Biochemist: What surface of the target does this nanobody cover?

Structural biologist: A patch of loops and helix on a thiol:disulfide interchange protein from Sutterellaceae, around its cysteine-proline-histidine-cysteine motif. All the structures and binding outcomes here are computed, and none has been measured.

Biochemist: The target sequence is: MISRRVLLGAAGALTLPVSLTANAAPVAGKDYLVVRPAVPVAAKPVIIHDFFAYTCPHCLAFAPMMDEYIKSLPKDGSVKVIPVPVAWNAQYEIFPRTYFALEALGKFDALHMPFWEWVIKEEHDWKDVEGMNADVTKWFTKNGISESDFTGAVKSFSVVAKSRTAFSTWQSYGVDSTPSVGVAGRWLTAPHLTGTRRATIETIKFLVDLAKKA

The starting nanobody is: EVQLLESGGGEVQPGGSLRLSCAASGFTFRLNNLSWYRQAPGKQREWVSTIFFLGLTEYAESVKGRFTISRDNAKNTLYLQMSSLRAEDTAVYYCATPSEYGSGFRRPANQAYWGQGTLVTVKP

Predicted starting complex, target first:
């Protein structure tokens, strides 16, 4: 929206038409937001917070592109990605807890994606939280986690604490949509800001570079 | 092209009932959360109710127990059943949905597509 107006300031000079220098950098306030106050995170490694929800179809659609980006990261430990499960309200609290329960039970690699696909791709008509939680639990019992193990993990102190930390993190970044991506405690980007999933990945790369130079 | 078209507004006596509809097209209706907002004369647009694509619902405190949101995925239609209507419910009612690139909070700024609105007038 501001690229033409920015260019008007340079209109009085002959600019070299070098296509390699014509790419617009991501724009603060348009492609990403500055987080104020900054979320306190270590400066090294550069921390990327990946805000998602099991209840978010757009997050599931973005996940393959985000995974491809994560696999492309340097293996020297200079960048770290921390997934942060989001629940917009108390009714969906089981979903962040399920994320951390799968980690605690050693079942994340096997069940994280199948569960997410079940939530999004199967049709559900959950009328209340009790019925929803019962269906979620039943799915896990059909997929190799006993009811007592799943229920115990979801209600455990460590899973509840991690869910509360996730809540604090996404609130501190000012997350108001998913998928969203926080960088270095200082910046927030999302496909709804940049206009596409690909532009979001490019914005993340730009922000990581900015963080490394600081 | 995303299109949202409200209908069912009109004039009603206090204590009366109305059912609003929102016909939707141009996006994957089943996968989107859907909301009703309203705007009274001289006021900012305010959230009324949301139905999540998974079935759960939320309501503003001012309408709880009087309004019921529902959806029909086969007909791509959102509904708002309003009962026990009061003078303060007089407003233009809008349906809205977030973009296909993100699910957001219920603030108006998080909605990407809006209907044209349908007027509900509760007579004094």
């Amino acid at each position: 929206m501001i690229s033409r107006r920015v260019l008007l300031g340079a209109a009085g000079a002959l600019t070299l038409p070098v296509s390699l220098t014509a790419n617009a950098a991501p724009v603060a306030g348009k492609d990403y937001l500055v987080v104020r106050p900054a979320v306190p995170v270590a400066a090294k490694p550069v921390i990327i917070h990946d805000f998602f929800a099991y209840t978010c179809p757009h997050c599931l659609a973005f996940a393959p592109m985000m995974d491809e980006y994560i696999k492309s990261l340097p293996k020297d430990g200079s960048v770290k990605v921390i997934p942060v499960p989001v629940a917009w309200n108390a009714q969906y609290e089981i979903f962040p807890r399920t994320y951390f329960a799968l980690e605690a039970l050693g079942k994340f690699d096997a069940l994280h994606m199948p569960f997410w696909e079940w939530v999004i791709k199967e049709e559900h008509d959950w009328k209340d939280v009790e019925g929803m939680n019962a269906d979620v639990t039943k799915w896990f019992t059909k997929n190799g986690i006993s009811e007592s193990d799943f229920t115990g993990a979801v209600k455990s102190f460590s899973v509840v604490a991690k869910s509360r930390t996730a809540f604090s993190t996404w609130q501190s970044y000012g997350v108001d949509s998913t998928p969203s991506v926080g960088v270095a405690g200082r910046w927030l980007t999302a496909p709804h800001l940049t206009g596409t999933r690909r532009a979001t990945i490019e914005t993340i790369k730009f922000l990581v570079d900015l963080a490394k130079k600081a | 092209e995303v299109q949202l078209l409200e209908s069912g507004g009109g004039e009603v006596q206090p204590g009366g009932s109305l059912r609003l509809s929102c016909a939707a097209s141009g996006f994957t209706f089943r996968l989107n959360n859907l909301s009703w907002y309203r705007q009274a004369p001289g006021k900012q647009r305010e959230w009324v109710s949301t139905i999540f694509f998974l079935g759960l619902t939320e309501y503003a405190e001012s309408v709880k127990g009087r309004f019921t949101i529902s959806r029909d995925n086969a007909k791509n239609t959102l509904y708002l059943q309003m009962s026990s209507l009061r003078a303060e419910d007089t407003a233009v009612y809008y349906c809205a949905t977030p973009s296909e690139y993100g699910s957001g909070f219920r603030r108006p700024a998080n909605q990407a597509y809006w209907g044209q609105g349908t007027l509900v007038t509760v007579k004094p």

Numbering runs sequentially along each chain, with no antibody scheme. How does the binder sit?

Structural biologist: CDR1 meets target P57 and E123, CDR2 lies against target Y92 and W126, and CDR3 reaches target H58, W88 and T178.

Biochemist: What happens with the binder mutations E58A in CDR2 and E100G and F105Y in CDR3?

Structural biologist: Predicted affinity rises, and this variant becomes the current lead. A58 loses a hydrogen bond to target N89, G100 loses those to target H58 and R197, and Y105 leaves target W88 to graze N89. In exchange, binder Y101 settles against target C56, R30 bonds to the backbone of target E122, and framework N73 bonds to target E123. The benefit may come from this rearrangement.

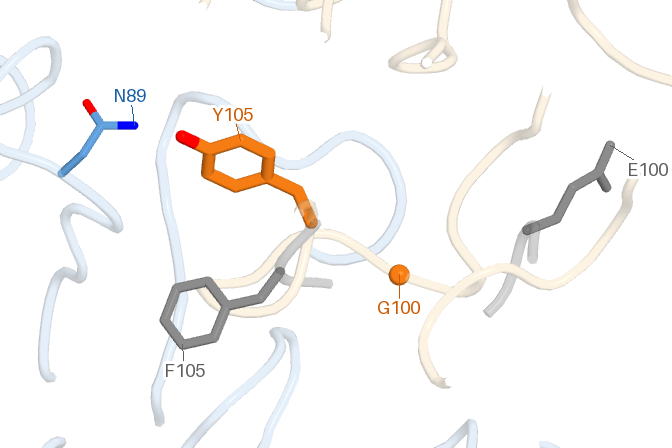
F105Y and E100G with target N89, the old binder overlaid on the new pose; old side chains are gray, new ones orange and target residues blue. Only one of the repeated predictions is pictured each time, with dashes for its possible hydrogen bonds; the text follows the consensus of the predictions, so the two can differ.

Biochemist: What about R30K in CDR1, with Y101T and S103R in CDR3?

Structural biologist: They are expected to hurt badly, and no reliable complex emerges. In the current lead, R30 bonds to the backbone of target I120 and E122, while Y101 covers target C56, P57 and H58. Lysine offers fewer hydrogen-bonding directions and threonine much less surface, so either could contribute.

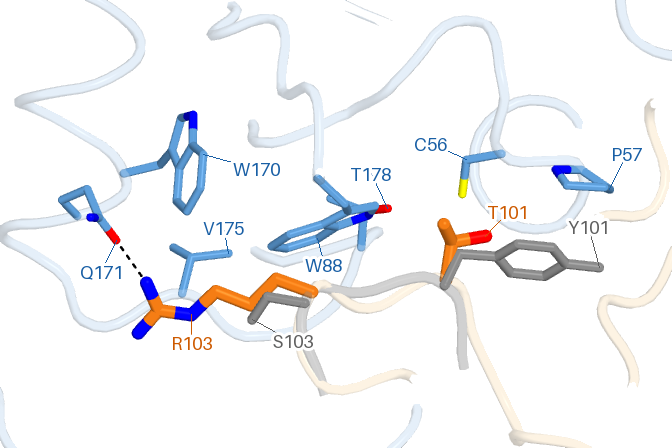
Y101T and S103R with target C56, P57, W88, W170 and T178.

Biochemist: And L31K, G55Q and G104Y, one in each CDR?

Structural biologist: Predicted affinity falls sharply. K31 largely gives up leucine's packing on target P57, and binder R30 and F53 lose their contacts with target I120. Q55 only skims the target. Y104 gains contacts with target W88 and D176, apparently too little compensation.

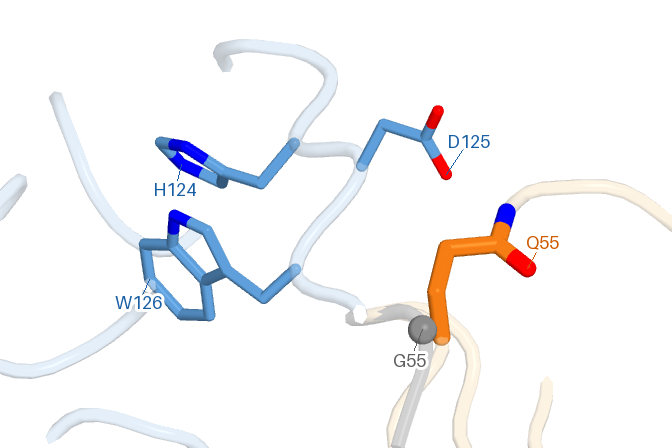
G55Q with target H124, D125 and W126.

Biochemist: How about A58E, restoring the glutamate, with P98A and S103L in CDR3?

Structural biologist: This set is predicted to strengthen binding and is carried forward. L103 keeps serine's contact with target W88 and backbone bond to D176, and also reaches target W170, plausibly because a longer nonpolar chain can span both tryptophans. E58 bonds to target Q91, so the credit may be shared. A98 makes no lasting contact.

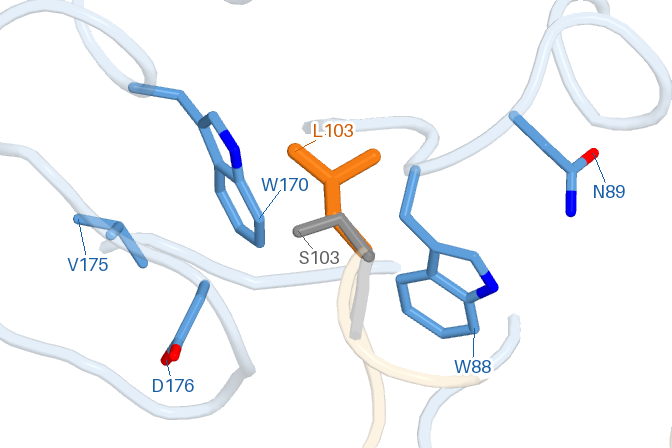
S103L with target W88, W170 and D176.

Biochemist: What do N33V, F53V and Y101T do?

Structural biologist: They are expected to hurt considerably. V33 and V53 pick up target W88, but position 53 loses target T55 and I120. T101 hydrogen-bonds to target T178 yet no longer covers P57 and H58. Small branched residues seem to be poor substitutes for these rings.

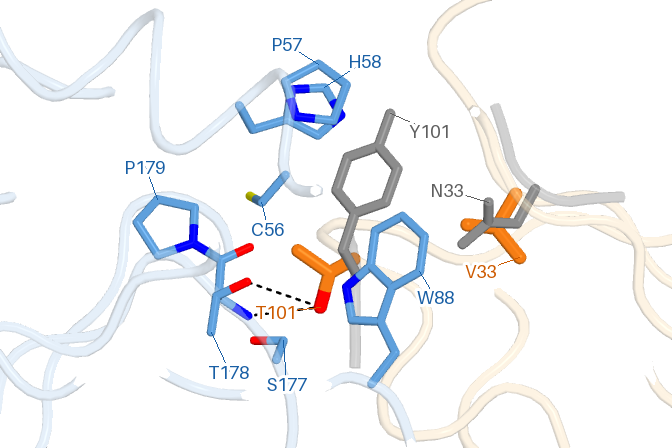
Y101T and N33V with target C56, P57, H58, W88 and T178.

Biochemist: Suppose CDR3 partly reverts, with G100E, L103S and Y105F?

Structural biologist: Predicted affinity falls. S103 retains the backbone bond to target D176 but loses W170, which supports the value of reach there. E100 only brushes the target and F105 has no stable contact, so neither offers much in return.

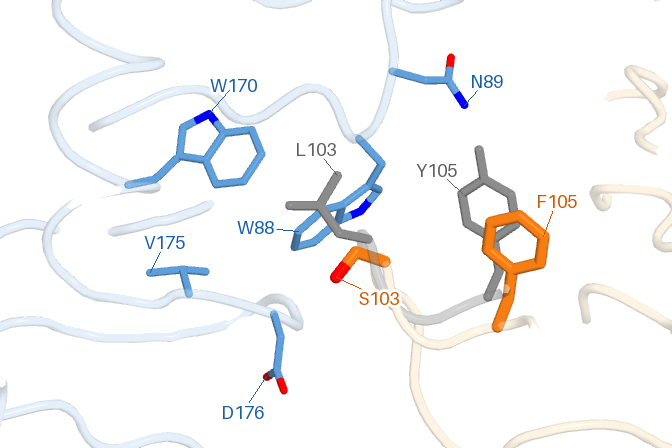
L103S and Y105F with target W88, N89, W170 and D176.

Biochemist: What of R30E and L31M in CDR1, plus G55L and L56H in CDR2?

Structural biologist: Binding is predicted to weaken greatly, with no dependable placement of the binder. R30E puts a negative charge where arginine lies against target E123. L56H puts a polar ring where leucine nestles among target Y92, W126 and M132. Both are plausible liabilities.

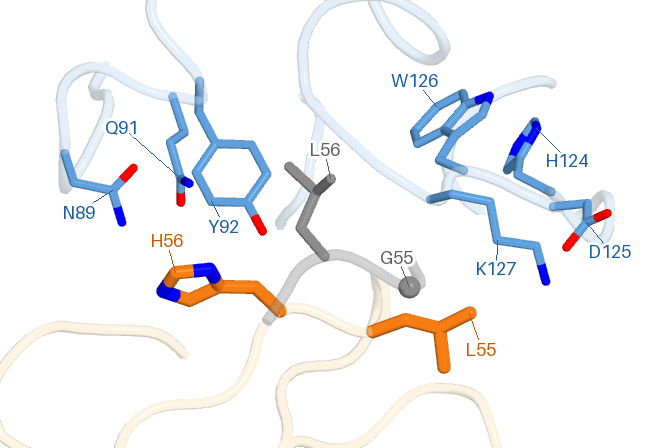
L56H and G55L with target Q91, Y92, H124 and W126.

Biochemist: And the larger side chains of L54Y and L56W, together with Y101R?

Structural biologist: Predicted affinity drops steeply, and the binding mode becomes uncertain. In the current lead, both leucines pack against target W126 and bond to its backbone. Bulky rings may crowd that pairing, while arginine removes the aromatic face beside target P57.

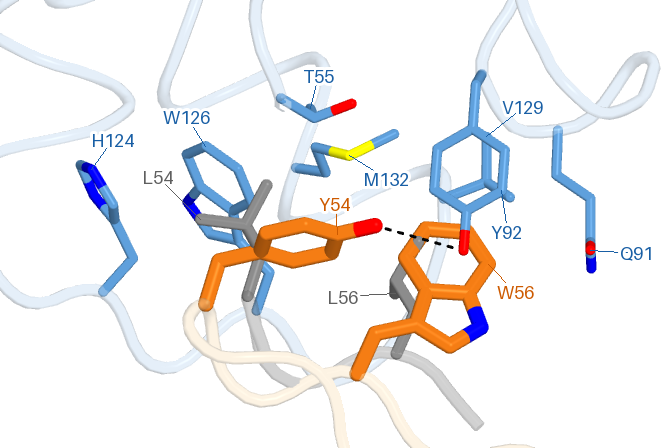
L56W and L54Y with target T55, Y92, W126 and M132.

Biochemist: How does the variant with L56N, G100E and Q111Y fare?

Structural biologist: It is expected to bind far more weakly, and its contacts cannot be trusted. Binder G100 and Q111 have little contact to lose, so suspicion falls on N56: asparagine is close to leucine in size but poorly suited to target Y92 and M132.

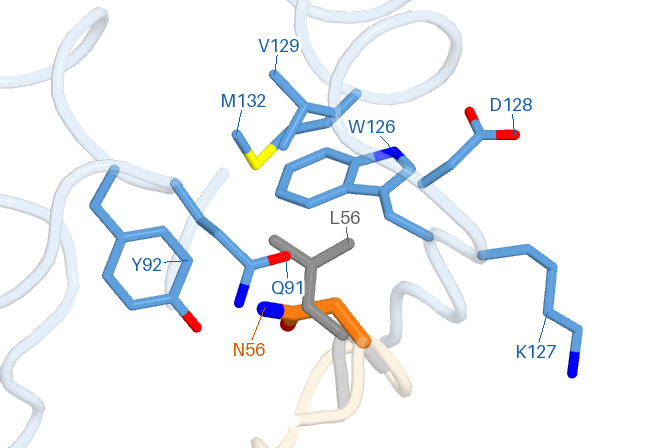
L56N overlaid on the earlier design's pose, with target Y92, W126 and M132.

Biochemist: What comes of R30N, N33I and L103Y?

Structural biologist: A large fall in predicted affinity, without a convincing complex. N30 may be too short to reach the backbone of target I120, and rigid Y103 may fit poorly against target W88 and W170. Binder N33 has no regular contact, leaving its mutation's role unclear.

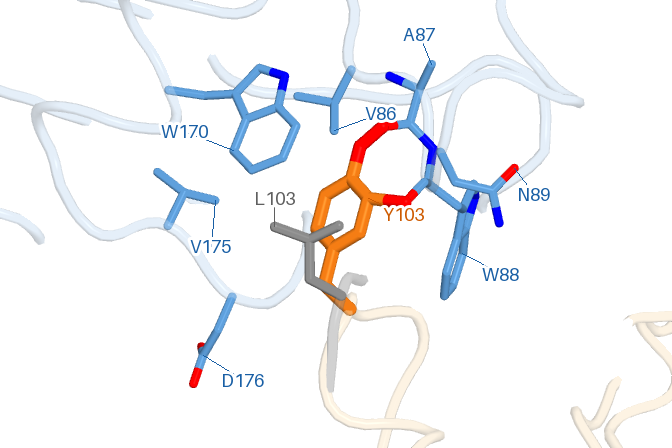
L103Y with target W88, W170, V175 and D176.

Biochemist: And G55Q in CDR2, with G102S and N110P in CDR3?

Structural biologist: Together they are expected to hurt. These positions touch the target lightly at most, but binder L54 and L56 both lose their backbone bonds to target W126. The glycine between them may permit a turn that glutamine disfavors, though that mutation is not isolated.

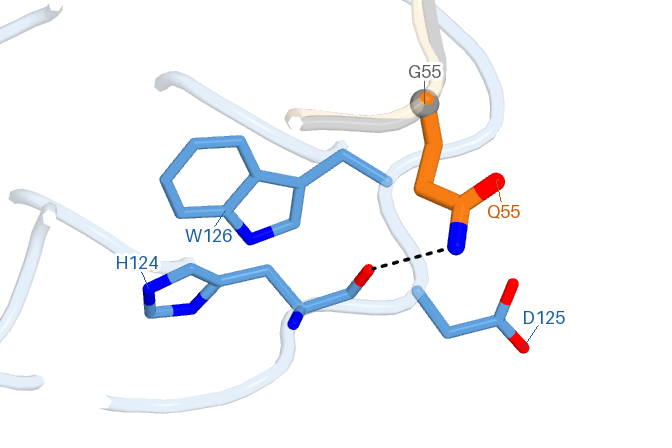
G55Q beside target H124, D125 and W126.

Biochemist: What about N32Y and L34M in CDR1, with S99G and L103R in CDR3?

Structural biologist: They are expected to help, and this becomes the current lead. Y32 gains a hydrogen bond to target H58 as G99 gives one up, while M34 stays out of the interface. R103 preserves the packing on target W88 and W170 and the backbone bond to D176. Arginine's long chain and flat charged tip generally suit tryptophan rings. Its presence here suggests that R30K or Y101T is the problem in the earlier S103R variant.

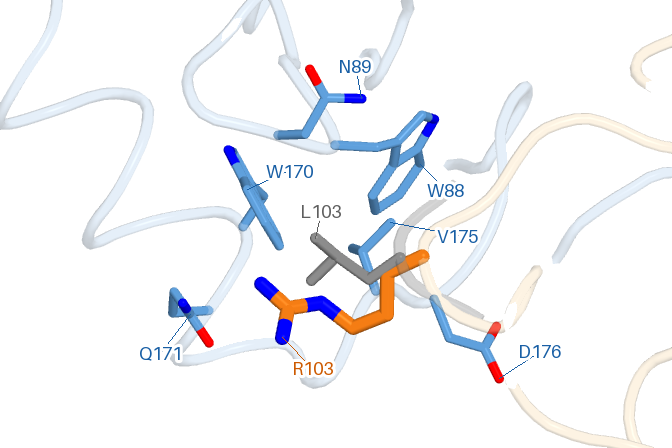
L103R with target W88, W170, Q171 and D176.

Biochemist: From there, what do F53T, Y101K, G102Y and R103W give?

Structural biologist: Much lower predicted affinity, and no well-defined complex. The binder loses both rings that rest on target P57 and adds two beside target W88 and D176. Lost packing and new crowding could both matter.

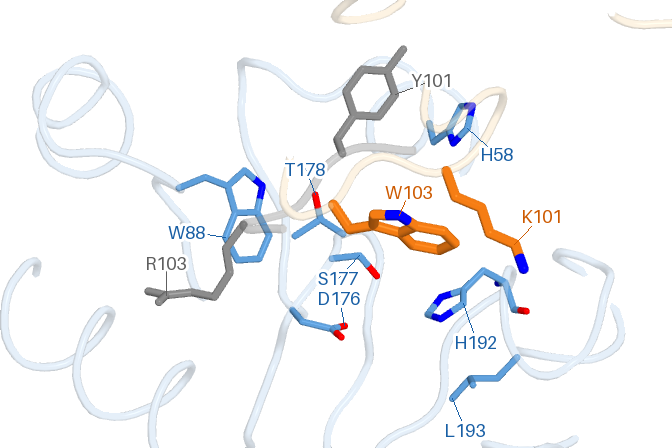
R103W and Y101K overlaid on the earlier design's pose, with target H58, W88, D176 and T178.

Biochemist: And F52V, L56I and G102N?

Structural biologist: They are predicted to weaken binding substantially. I56 keeps most of leucine's neighbors but loses target Q91 and the backbone bond to W126, perhaps because it branches closer to the main chain. V52 and N102 remain marginal contacts, while binder R103 slips off target W170.

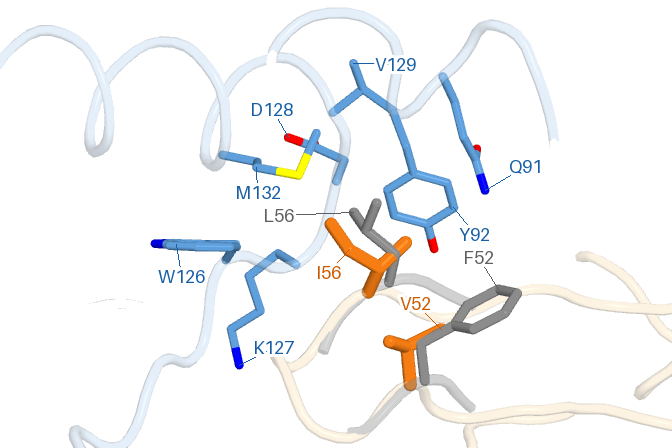
L56I and F52V with target Q91, Y92, W126 and M132.

Biochemist: How about R30N, Y32F, G99R and R103Y?

Structural biologist: Predicted affinity falls a long way, leaving no trustworthy structure. F32 lacks the hydroxyl that presumably bonds to target H58, and N30 shortens the side chain that reaches target I120 and K121. R99 adds bulk near target H58, and Y103 again sets a ring by the target's tryptophans. Their effects cannot be separated.

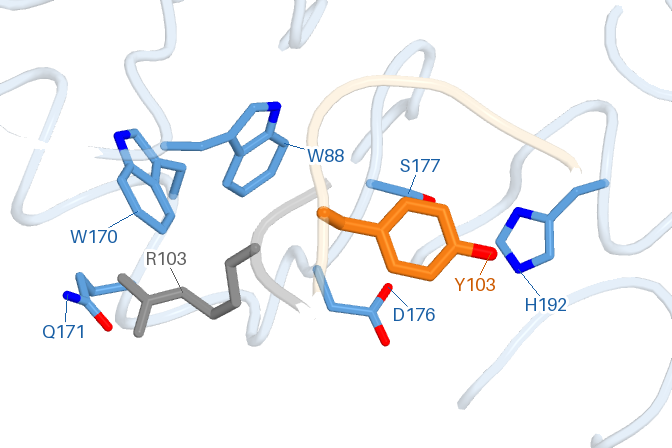
R103Y overlaid on the earlier design's pose, with target W88, W170 and D176.

Biochemist: What happens with R30K, Y32H and L56Y?

Structural biologist: These are expected to hurt severely, and the binder's placement is unresolved. K30 keeps the charge but may miss arginine's bonds to the target backbone. H32 is shorter than tyrosine, and Y56 may overfill the space by target Y92 and W126.

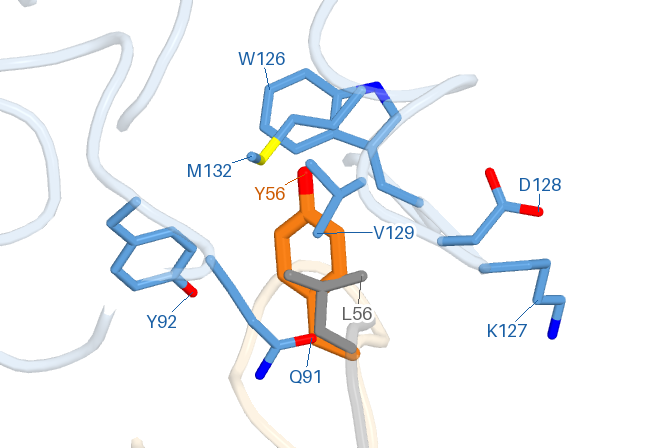
L56Y overlaid on the earlier design's pose, with target Y92, W126 and M132.

Biochemist: Which design comes out best overall?

Structural biologist: The one carrying N32Y, L34M, P98A, S99G, E100G, S103R and F105Y relative to the start. Its predicted binding is far stronger, and its interface is modelled with confidence.

Its sequence is: EVQLLESGGGEVQPGGSLRLSCAASGFTFRLYNMSWYRQAPGKQREWVSTIFFLGLTEYAESVKGRFTISRDNAKNTLYLQMSSLRAEDTAVYYCATAGGYGRGYRRPANQAYWGQGTLVTVKP

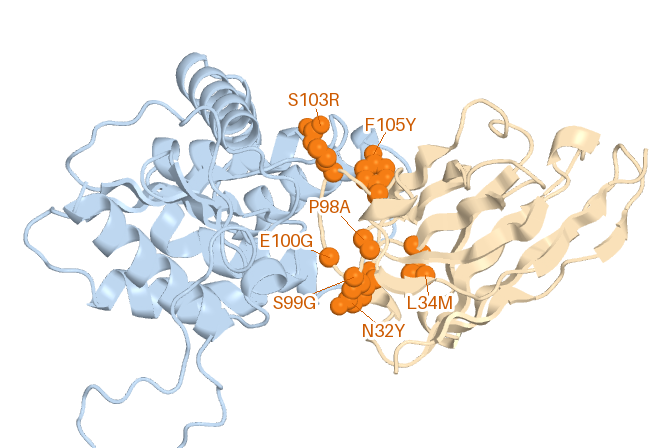
The final complex, with the target pale blue, the binder pale orange and side chains that differ from the start as orange spheres.

Biochemist: So what does this target want from a binder?

Structural biologist: The mutations come in groups, so individual preferences are inferences. The predictions favor binder L54 and L56 flanking G55, their backbones paired with target W126. Around target P57 they favor nonpolar L31 and aromatic F53 and Y101, with Y101 also bonding to the backbone of target T178. Binder position 103 suits a long, flexible leucine or arginine against target W88 and W170. Polar support comes from binder R30, Y32, E58 and N73, which bond respectively to the target's I120 and K121 backbone, H58, Q91 and E123.

The predictions disfavor variants that replace binder R30, remove the rings at 53 or 101, put a ring at 103, or add side chains at glycines 55 and 102. They also favor leaving L56 alone, since every variant replacing it, even with isoleucine, is expected to bind much more weakly.